# Mutating a Minibinder Against an Antitoxin

The target was an antitoxin, or possibly one domain of it. Its site comprised an exposed β-strand, the helices on either side, and nearby loops.

Target sequence: MESIMEHIHANLAVSISEFKKSPTALLDKASGEPVALLNHNKPTAYLMPAELYEQIIEALDDKYLLELATIRLKDKEKAIAVN

Starting binder, 63 residues: MRKVYILFYERDPNDVWVLITEDEEIFEELKDILAENDKVYVFEDERDEELVELVKKFLEENQ

Predicted starting complex, target first:
Amino acid sequence: MESIMEHIHANLAVSISEFKKSPTALLDKASGEPVALLNHNKPTAYLMPAELYEQIIEALDDKYLLELATIRLKDKEKAIAVN
Amino acid sequence: MRKVYILFYERDPNDVWVLITEDEEIFEELKDILAENDKVYVFEDERDEELVELVKKFLEENQ
Repeated sequence: MESIMEHIHANLAVSISEFKKSPTALLDKASGEPVALLNHNKPTAYLMPAELYEQIIEALDDKYLLELATIRLKDKEKAIAVN
Repeated sequence: MRKVYILFYERDPNDVWVLITEDEEIFEELKDILAENDKVYVFEDERDEELVELVKKFLEENQ
């Protein structure tokens, strides 16, 4: 009987109010596992190790870079920045 | 299209976490709290819901 509840996509969840009390302590307890931050019992933000985020971005960038490369080849001047 | 707010929270060079949310008010509140003692890097990404849905999918695989 969970058809009314929102799906929480992480195994760990904590309220934002609890997270704010001691972010460092919560991250230590999470031990590298992703955490859903709940606002009024709704997952409002997600917190994850940077390594996982990089995996997600790489998957998205493979698709996104192909689309952007088509556009950016037309606008090369906008992408040139001397660093 | 909805804005996605992204924050990198670096407690140590080998201990970096990423916060992702579509809620600007929550983002600003957490940014202020996290920045008190640690390095915080803030980004806005105007990518659409595809990023948010991909994040949810990857998190489910870690259940």

In the starting complex, the binder's second strand paired with the target backbone from Thr44 to Ala50. The binder's first helix lay against the target's Ile16, Phe19 and Lys20, and its second against the target's Ile56, Ala59 and Leu60.

All structures and effects described here were predicted by a structural model and remain unverified by experiment. Each mutant was made from, and compared with, the best design up to that point, called the parent sequence.

## 1. Position 59

Methionine in place of Leu59 produced essentially unaltered predicted binding. From the binder's second helix, leucine had packed against the target's Pro34 and Tyr46. The longer methionine also reached the target's Ala10 and Met48, while binder Gln63 left target Asn11. Either hydrophobic side chain appeared to suit this patch, and the parent sequence stood.

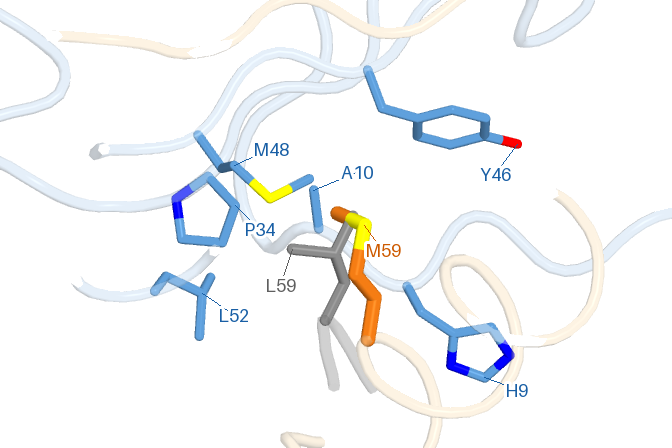
Methionine in place of Leu59 near target Ala10, Pro34, Tyr46 and Met48, with the old side chain gray, the new one orange and target residues blue. The close-ups each come from a single predicted structure, whose polar contacts are dashed; some don't hold up in repeat predictions, and the text doesn't count them.

## 2. Position 29

The mutant with isoleucine in place of Glu29 was predicted to engage the target about as strongly as the parent sequence did. The first helix lost its salt bridge to target Lys20, but binder Leu30 gained packing against target Ile16 and Leu37. Either the bridge contributed little or this packing compensated. The mutation was not kept.

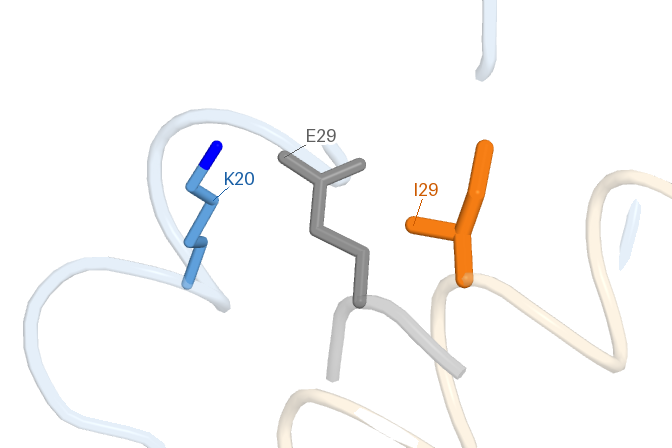
Isoleucine in place of Glu29, with target Lys20.

## 3. Positions 33, 47, 58 and 59

The combined effect of valine in place of Ile33, glutamate in place of Arg47, leucine in place of Phe58 and phenylalanine in place of Leu59 on predicted binding was roughly neutral. In a shifted pose, Val33 still touched target Lys20, but Glu47 lacked arginine's salt bridge to target Asp61. Leu58 covered less of the target, whereas Phe59 extended to its Val35 and Ala36. Gains may have offset losses, and none of the mutations was kept.

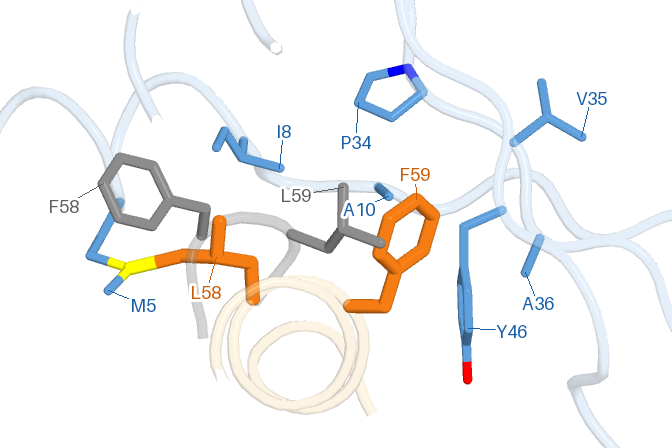
Phenylalanine in place of Leu59 and leucine in place of Phe58, with target Pro34, Val35, Ala36 and Tyr46 and the old binder laid onto the new pose.

## 4. Positions 19, 29, 33 and 47

Introduced together, arginine in place of Leu19 and valine in place of each of Glu29, Ile33 and Arg47 were a large setback for predicted binding. The model could not place this mutant reliably, and it was discarded. Leu19, on the pairing strand, had packed against target Leu47. A charge at that nonpolar contact was a plausible cause, though it was not tested alone.

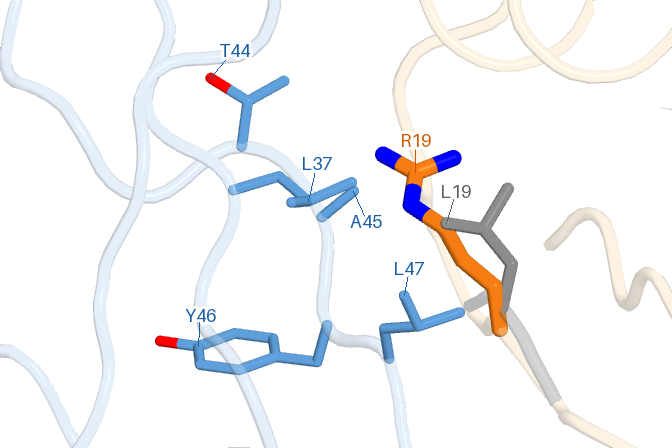
Arginine in place of Leu19 near target Leu37 and Leu47, with the mutant laid onto the earlier pose.

## 5. Position 20

Grafting valine in place of Ile20 onto the parent sequence left its modelled grip about unchanged. The shorter side chain lost contact with target Met48 but still touched target Tyr53, and backbone hydrogen bonding to target Tyr46 persisted. Both residues are β-branched and suit a strand, which probably explained the tolerance. Isoleucine was retained.

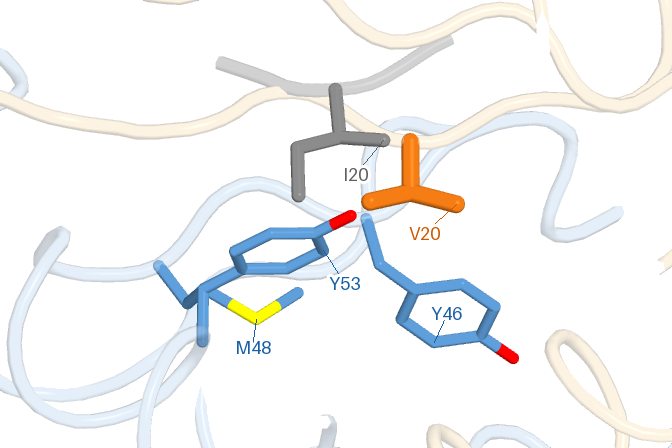
Valine in place of Ile20, with target Tyr46, Met48 and Tyr53.

## 6. Positions 47, 52, 59 and 62

Glutamate in place of Arg47, leucine in place of Val52, methionine in place of Leu59 and serine in place of Asn62 together produced tighter predicted binding. Ser62 settled against target Leu52, which asparagine had only grazed, and binder Val55 gained contact with target Tyr46. Met59 kept leucine's partners, while the binder's Glu47 and Leu52 made no lasting target contact. Met59 alone had been neutral, and no single mutation could be credited. This mutant became the parent sequence.

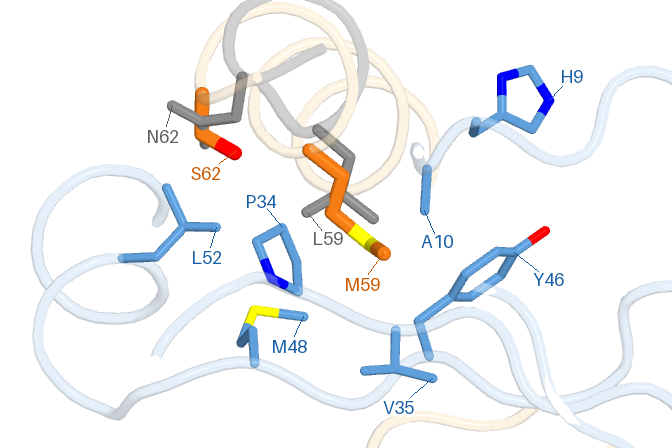
Methionine in place of Leu59 and serine in place of Asn62, with target Pro34, Tyr46 and Leu52.

## 7. Positions 8, 19, 26 and 54

The mutant with methionine in place of Phe8, lysine in place of Leu19, valine in place of Ile26 and alanine in place of Leu54 was predicted to engage the target far less strongly than the parent sequence did. It had no dependable pose and was dropped. The original side chains had packed against the target's Tyr53, Leu47, Ile16 and Leu60, respectively. Reduced packing or the charge again placed at position 19 could have been responsible.

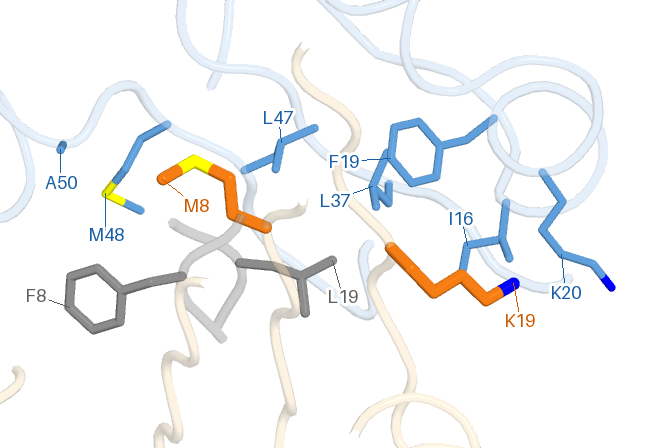
Lysine in place of Leu19 and methionine in place of Phe8 near target Leu47 and Ala50, with the mutant laid onto the earlier pose.

## 8. Position 58

The effect of leucine in place of Phe58 on predicted binding was a reduction. The aromatic ring had spanned Leu52, Gln55, Ile56 and Ala59 on the target helix, whereas leucine reached only Ile56. Lost coverage was the likely cost, perhaps masked in mutant 3 by the accompanying mutations and shifted pose. Phenylalanine stayed.

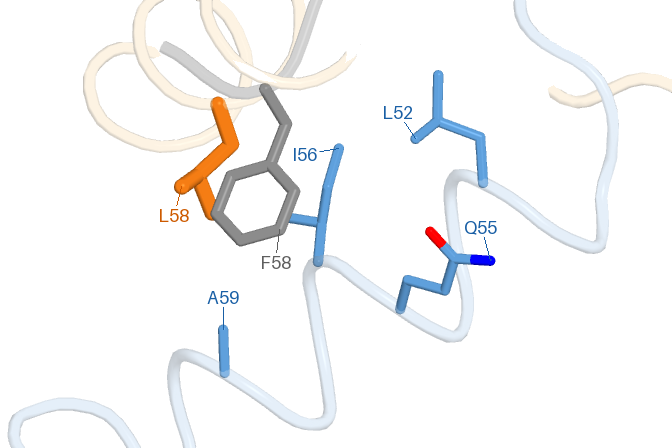
Leucine in place of Phe58, with target Leu52, Gln55, Ile56 and Ala59.

## 9. Positions 20, 22, 59 and 62

Valine in place of Ile20, methionine in place of Glu22, glycine in place of Met59 and isoleucine in place of Ser62 were jointly a setback for predicted binding. Val20 behaved as before, and position 22 still only brushed target Thr44. Gly59 gave up the target's Pro34 and Tyr46, and Ile62 lost the target's Leu52. Glycine lacks a side chain and tends to destabilize helices, making it a reasonable but unproven suspect. The parent sequence stood.

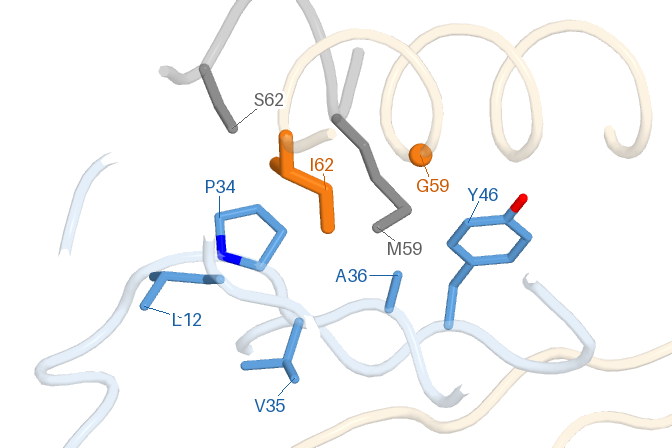
Glycine in place of Met59 and isoleucine in place of Ser62, with target Pro34 and Tyr46 and the old binder laid onto the new pose.

## 10. Position 54

Grafting lysine in place of Leu54 onto the parent sequence greatly improved its predicted grip. Leucine had touched the target's Ala59 and Leu60, while lysine touched only Leu60 and formed no salt bridge with the target. Elsewhere, binder Ile6 regained target Tyr53, binder Phe8 reached target Ala50, and binder Ile20 traded target Met48 and Tyr53 for Tyr46.

These contacts did not clearly explain so large a gain. Lysine can pack through its hydrocarbon stem while leaving its charge in water, which may have suited this spot beside an acidic target helix. This mutant became the parent sequence.

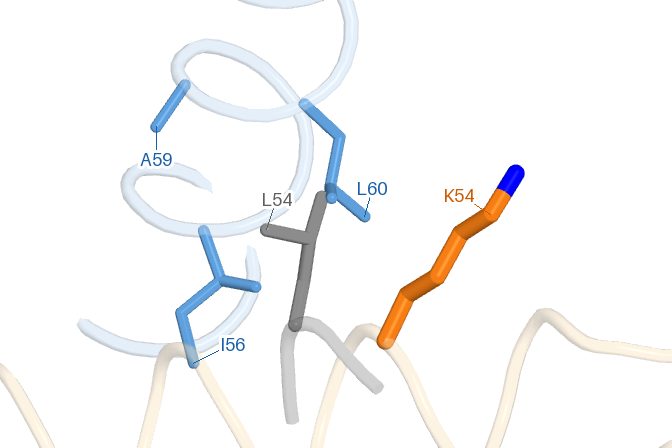
Lysine in place of Leu54, with target Ile56, Ala59 and Leu60.

## 11. Position 62

Aspartate in place of Ser62 produced much weaker predicted binding. Serine, near the end of the second helix, now only grazed target Leu52, and aspartate made no stable contact. The pose shifted, separating binder Phe58 from target Ala59 and binder Lys56 from target His9. So light an original contact hardly explained the loss, although a negative charge is unfavorable at a helix's C-terminal end. Serine was kept.

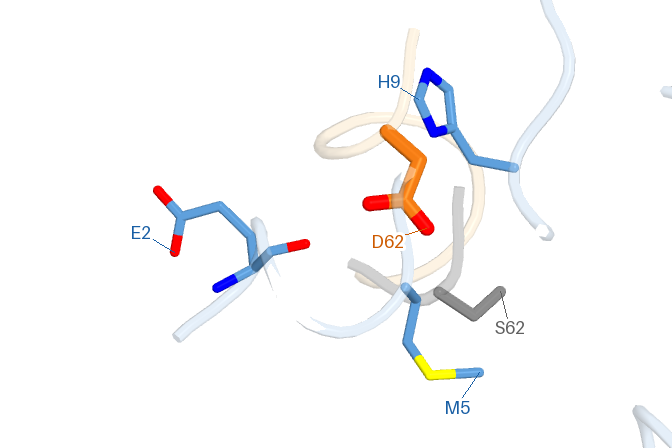
Aspartate in place of Ser62, with target Glu2, Met5 and His9 and the old binder laid onto the new pose.

## 12. Position 20

The mutant with asparagine in place of Ile20 was predicted to engage the target far less strongly than the parent sequence did. Backbone bonding to target Tyr46 survived, but the side chain left that residue for target Ile8 and Tyr53. As the pose changed, binder Phe8 and Lys54 lost target Tyr53 and Leu60, respectively. Since valine had been tolerated, polarity and poor strand preference seemed likelier causes than size. The mutation was rejected.

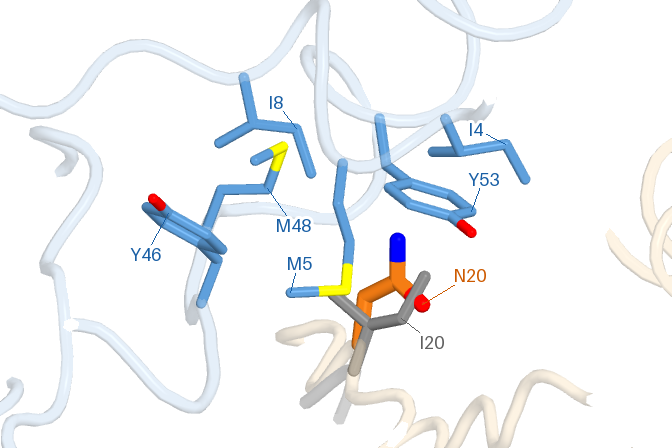
Asparagine in place of Ile20, with target Ile8, Tyr46 and Tyr53.

## 13. Position 56

The effect of glutamine in place of Lys56 on predicted binding was a reduction, and lysine stayed. Glutamine preserved the second helix's packing against target His9 and Tyr46 and added a hydrogen bond to the tyrosine. However, binder Glu60 lost its hydrogen bond to target His7. Lysine may have helped position that glutamate, one helical turn away.

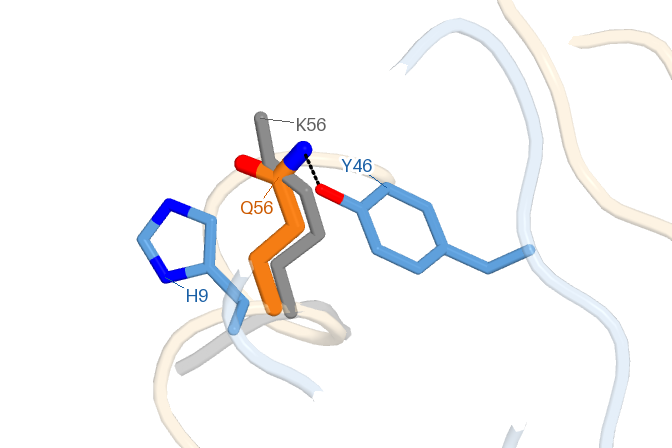
Glutamine in place of Lys56, with target His9 and Tyr46.

## 14. Positions 17, 19, 21 and 60

Introduced together, tyrosine in place of both Trp17 and Leu19 and leucine in place of both Thr21 and Glu60 were a severe setback for predicted binding. No credible pose emerged, and the mutant was discarded. Trp17 had covered a broad target surface including Leu27, Leu47 and Pro49. Thr21 had hydrogen-bonded to the backbone of target Thr44, and Glu60 to target His7 and His9. Leucine side chains cannot make such bonds, but the individual costs were unresolved.

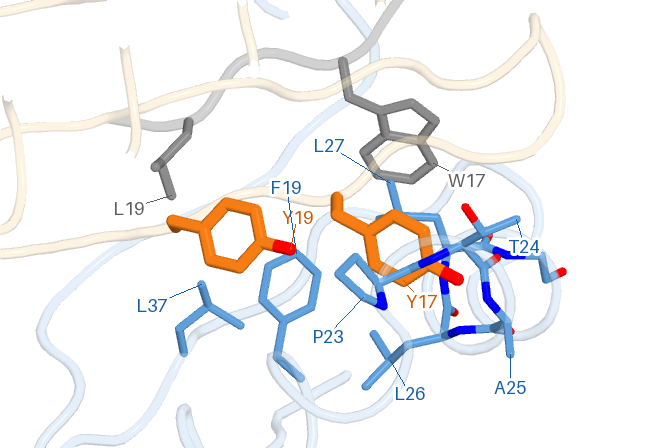
Tyrosine in place of Trp17 and Leu19 near target Phe19, Leu27 and Leu37, with the mutant laid onto the earlier pose.

## 15. Position 16

Grafting tyrosine in place of Val16 onto the parent sequence left its computed grip much the same. Side-chain packing against target Ala50 disappeared, but backbone bonding to it remained. Binder Tyr9 also replaced binder Arg11 as a hydrogen-bond partner of target Thr24. This strand position seemed to act mainly through its backbone, and valine was retained.

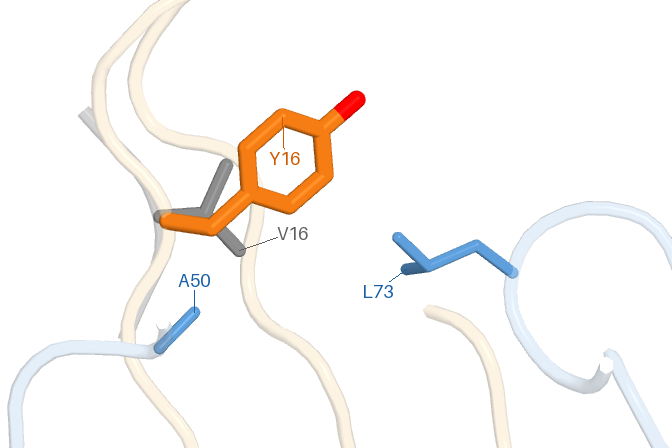
Tyrosine in place of Val16, with target Ala50 and Leu73 and the old binder laid onto the new pose.

## 16. Positions 18, 20, 55 and 63

Isoleucine in place of both Val18 and Val55, valine in place of Ile20 and arginine in place of Gln63 produced much weaker predicted binding. The strands stayed paired, but the pose moved and Ile55 lost valine's packing against target Met48 and Ile56. Arg63 lacked the terminal glutamine's hydrogen bonds to target His9 and Asn11. Crowding by the isoleucines or loss of these bonds could have contributed, and none of the mutations was kept.

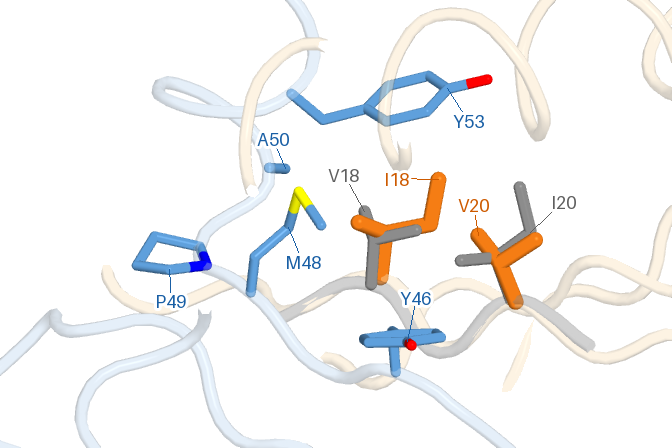
Isoleucine in place of Val18 and valine in place of Ile20, with target Tyr46, Met48 and Tyr53 and the old binder laid onto the new pose.

## 17. Position 59

The mutant with lysine in place of Met59 was predicted to engage the target far less strongly than the parent sequence did. Methionine had nestled among the target's His9, Pro34, Tyr46 and Met48. Lysine held none of these contacts, and the binder shifted. This largely nonpolar patch, which had accepted leucine, methionine and, in combination, phenylalanine, probably could not accommodate a charge. Methionine stayed.

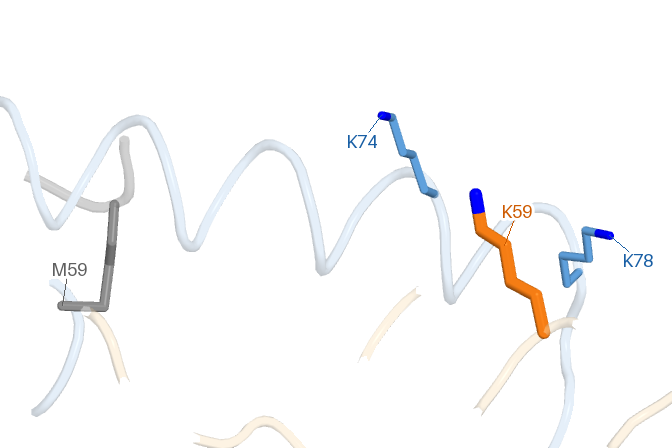
Lysine in place of Met59, with target Lys74 and Lys78 and the old binder laid onto the new pose.

## 18. Positions 11, 20, 34 and 59

The combined effect of tyrosine in place of Arg11, aspartate in place of Ile20, glutamate in place of Leu34 and glycine in place of Met59 on predicted binding was a large reduction. In an altered pose, Tyr11 exchanged a salt bridge to target Asp28 for a hydrogen bond. Asp20 lost backbone pairing with target Tyr46, Glu34 left the target's Phe19 and Pro23, and Gly59 made no steady contact. Removing several hydrophobic anchors together probably accounted for the result, and the parent sequence stood.

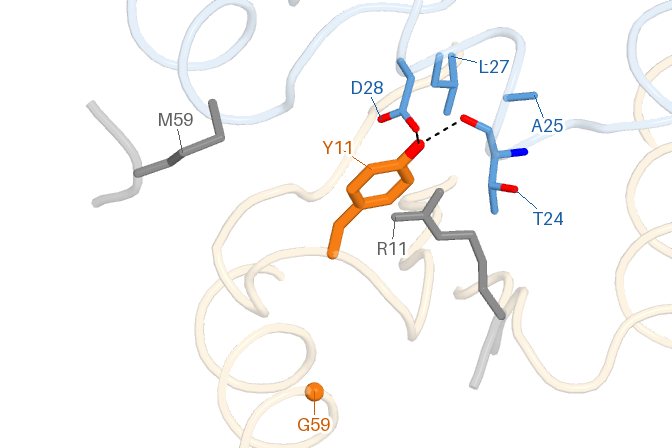
Tyrosine in place of Arg11 and glycine in place of Met59, with target Thr24, Leu27 and Asp28 and the old binder laid onto the new pose.

## The final design and the target's preferences

The best design was mutant 10, which carried Glu47, Leu52, Lys54, Met59 and Ser62. Its interface was modelled with confidence, and its predicted binding was far better than that of the starting binder.

Final sequence: MRKVYILFYERDPNDVWVLITEDEEIFEELKDILAENDKVYVFEDEEDEELLEKVKKFMEESQ

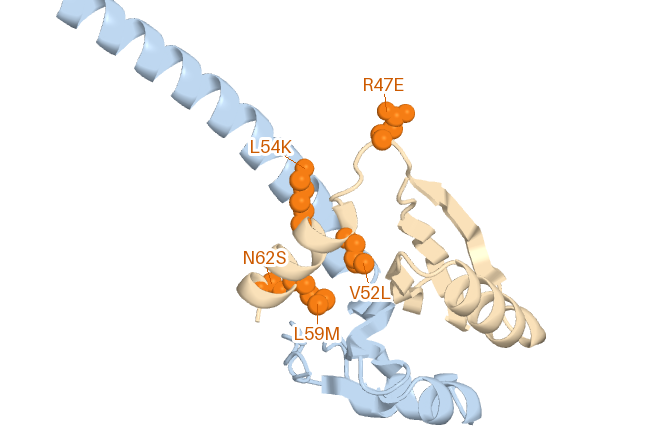
The final complex, with the target pale blue, the binder pale orange and side chains that differ from the start shown as orange spheres.

The predictions favored a binder strand, residues 16 to 21, paired with the target's exposed strand and carrying a β-branched hydrophobic residue at position 20. Binder Trp17, Val18, Leu19 and Leu34 supplied further packing, although they were changed only in combinations. Binder positions 16 and 29 were more permissive.

On the binder's second helix, the predictions favored phenylalanine at 58 against the target helix, and methionine or leucine at 59 against target Pro34 and Tyr46. They preferred lysine to leucine at 54, lysine to glutamine at 56, and serine to aspartate at 62. Binder Glu60 and Gln63 provided hydrogen bonds to the target loop from His7 to Asn11.

The clearest things to avoid were a polar side chain at binder position 20, a charge or shortened reach in the packing at 59 and 58, respectively, and aspartate at 62. Glycine at 59 and replacements of Leu19 were also suspect, since every mutant containing them was predicted to bind more weakly, though none tested them alone.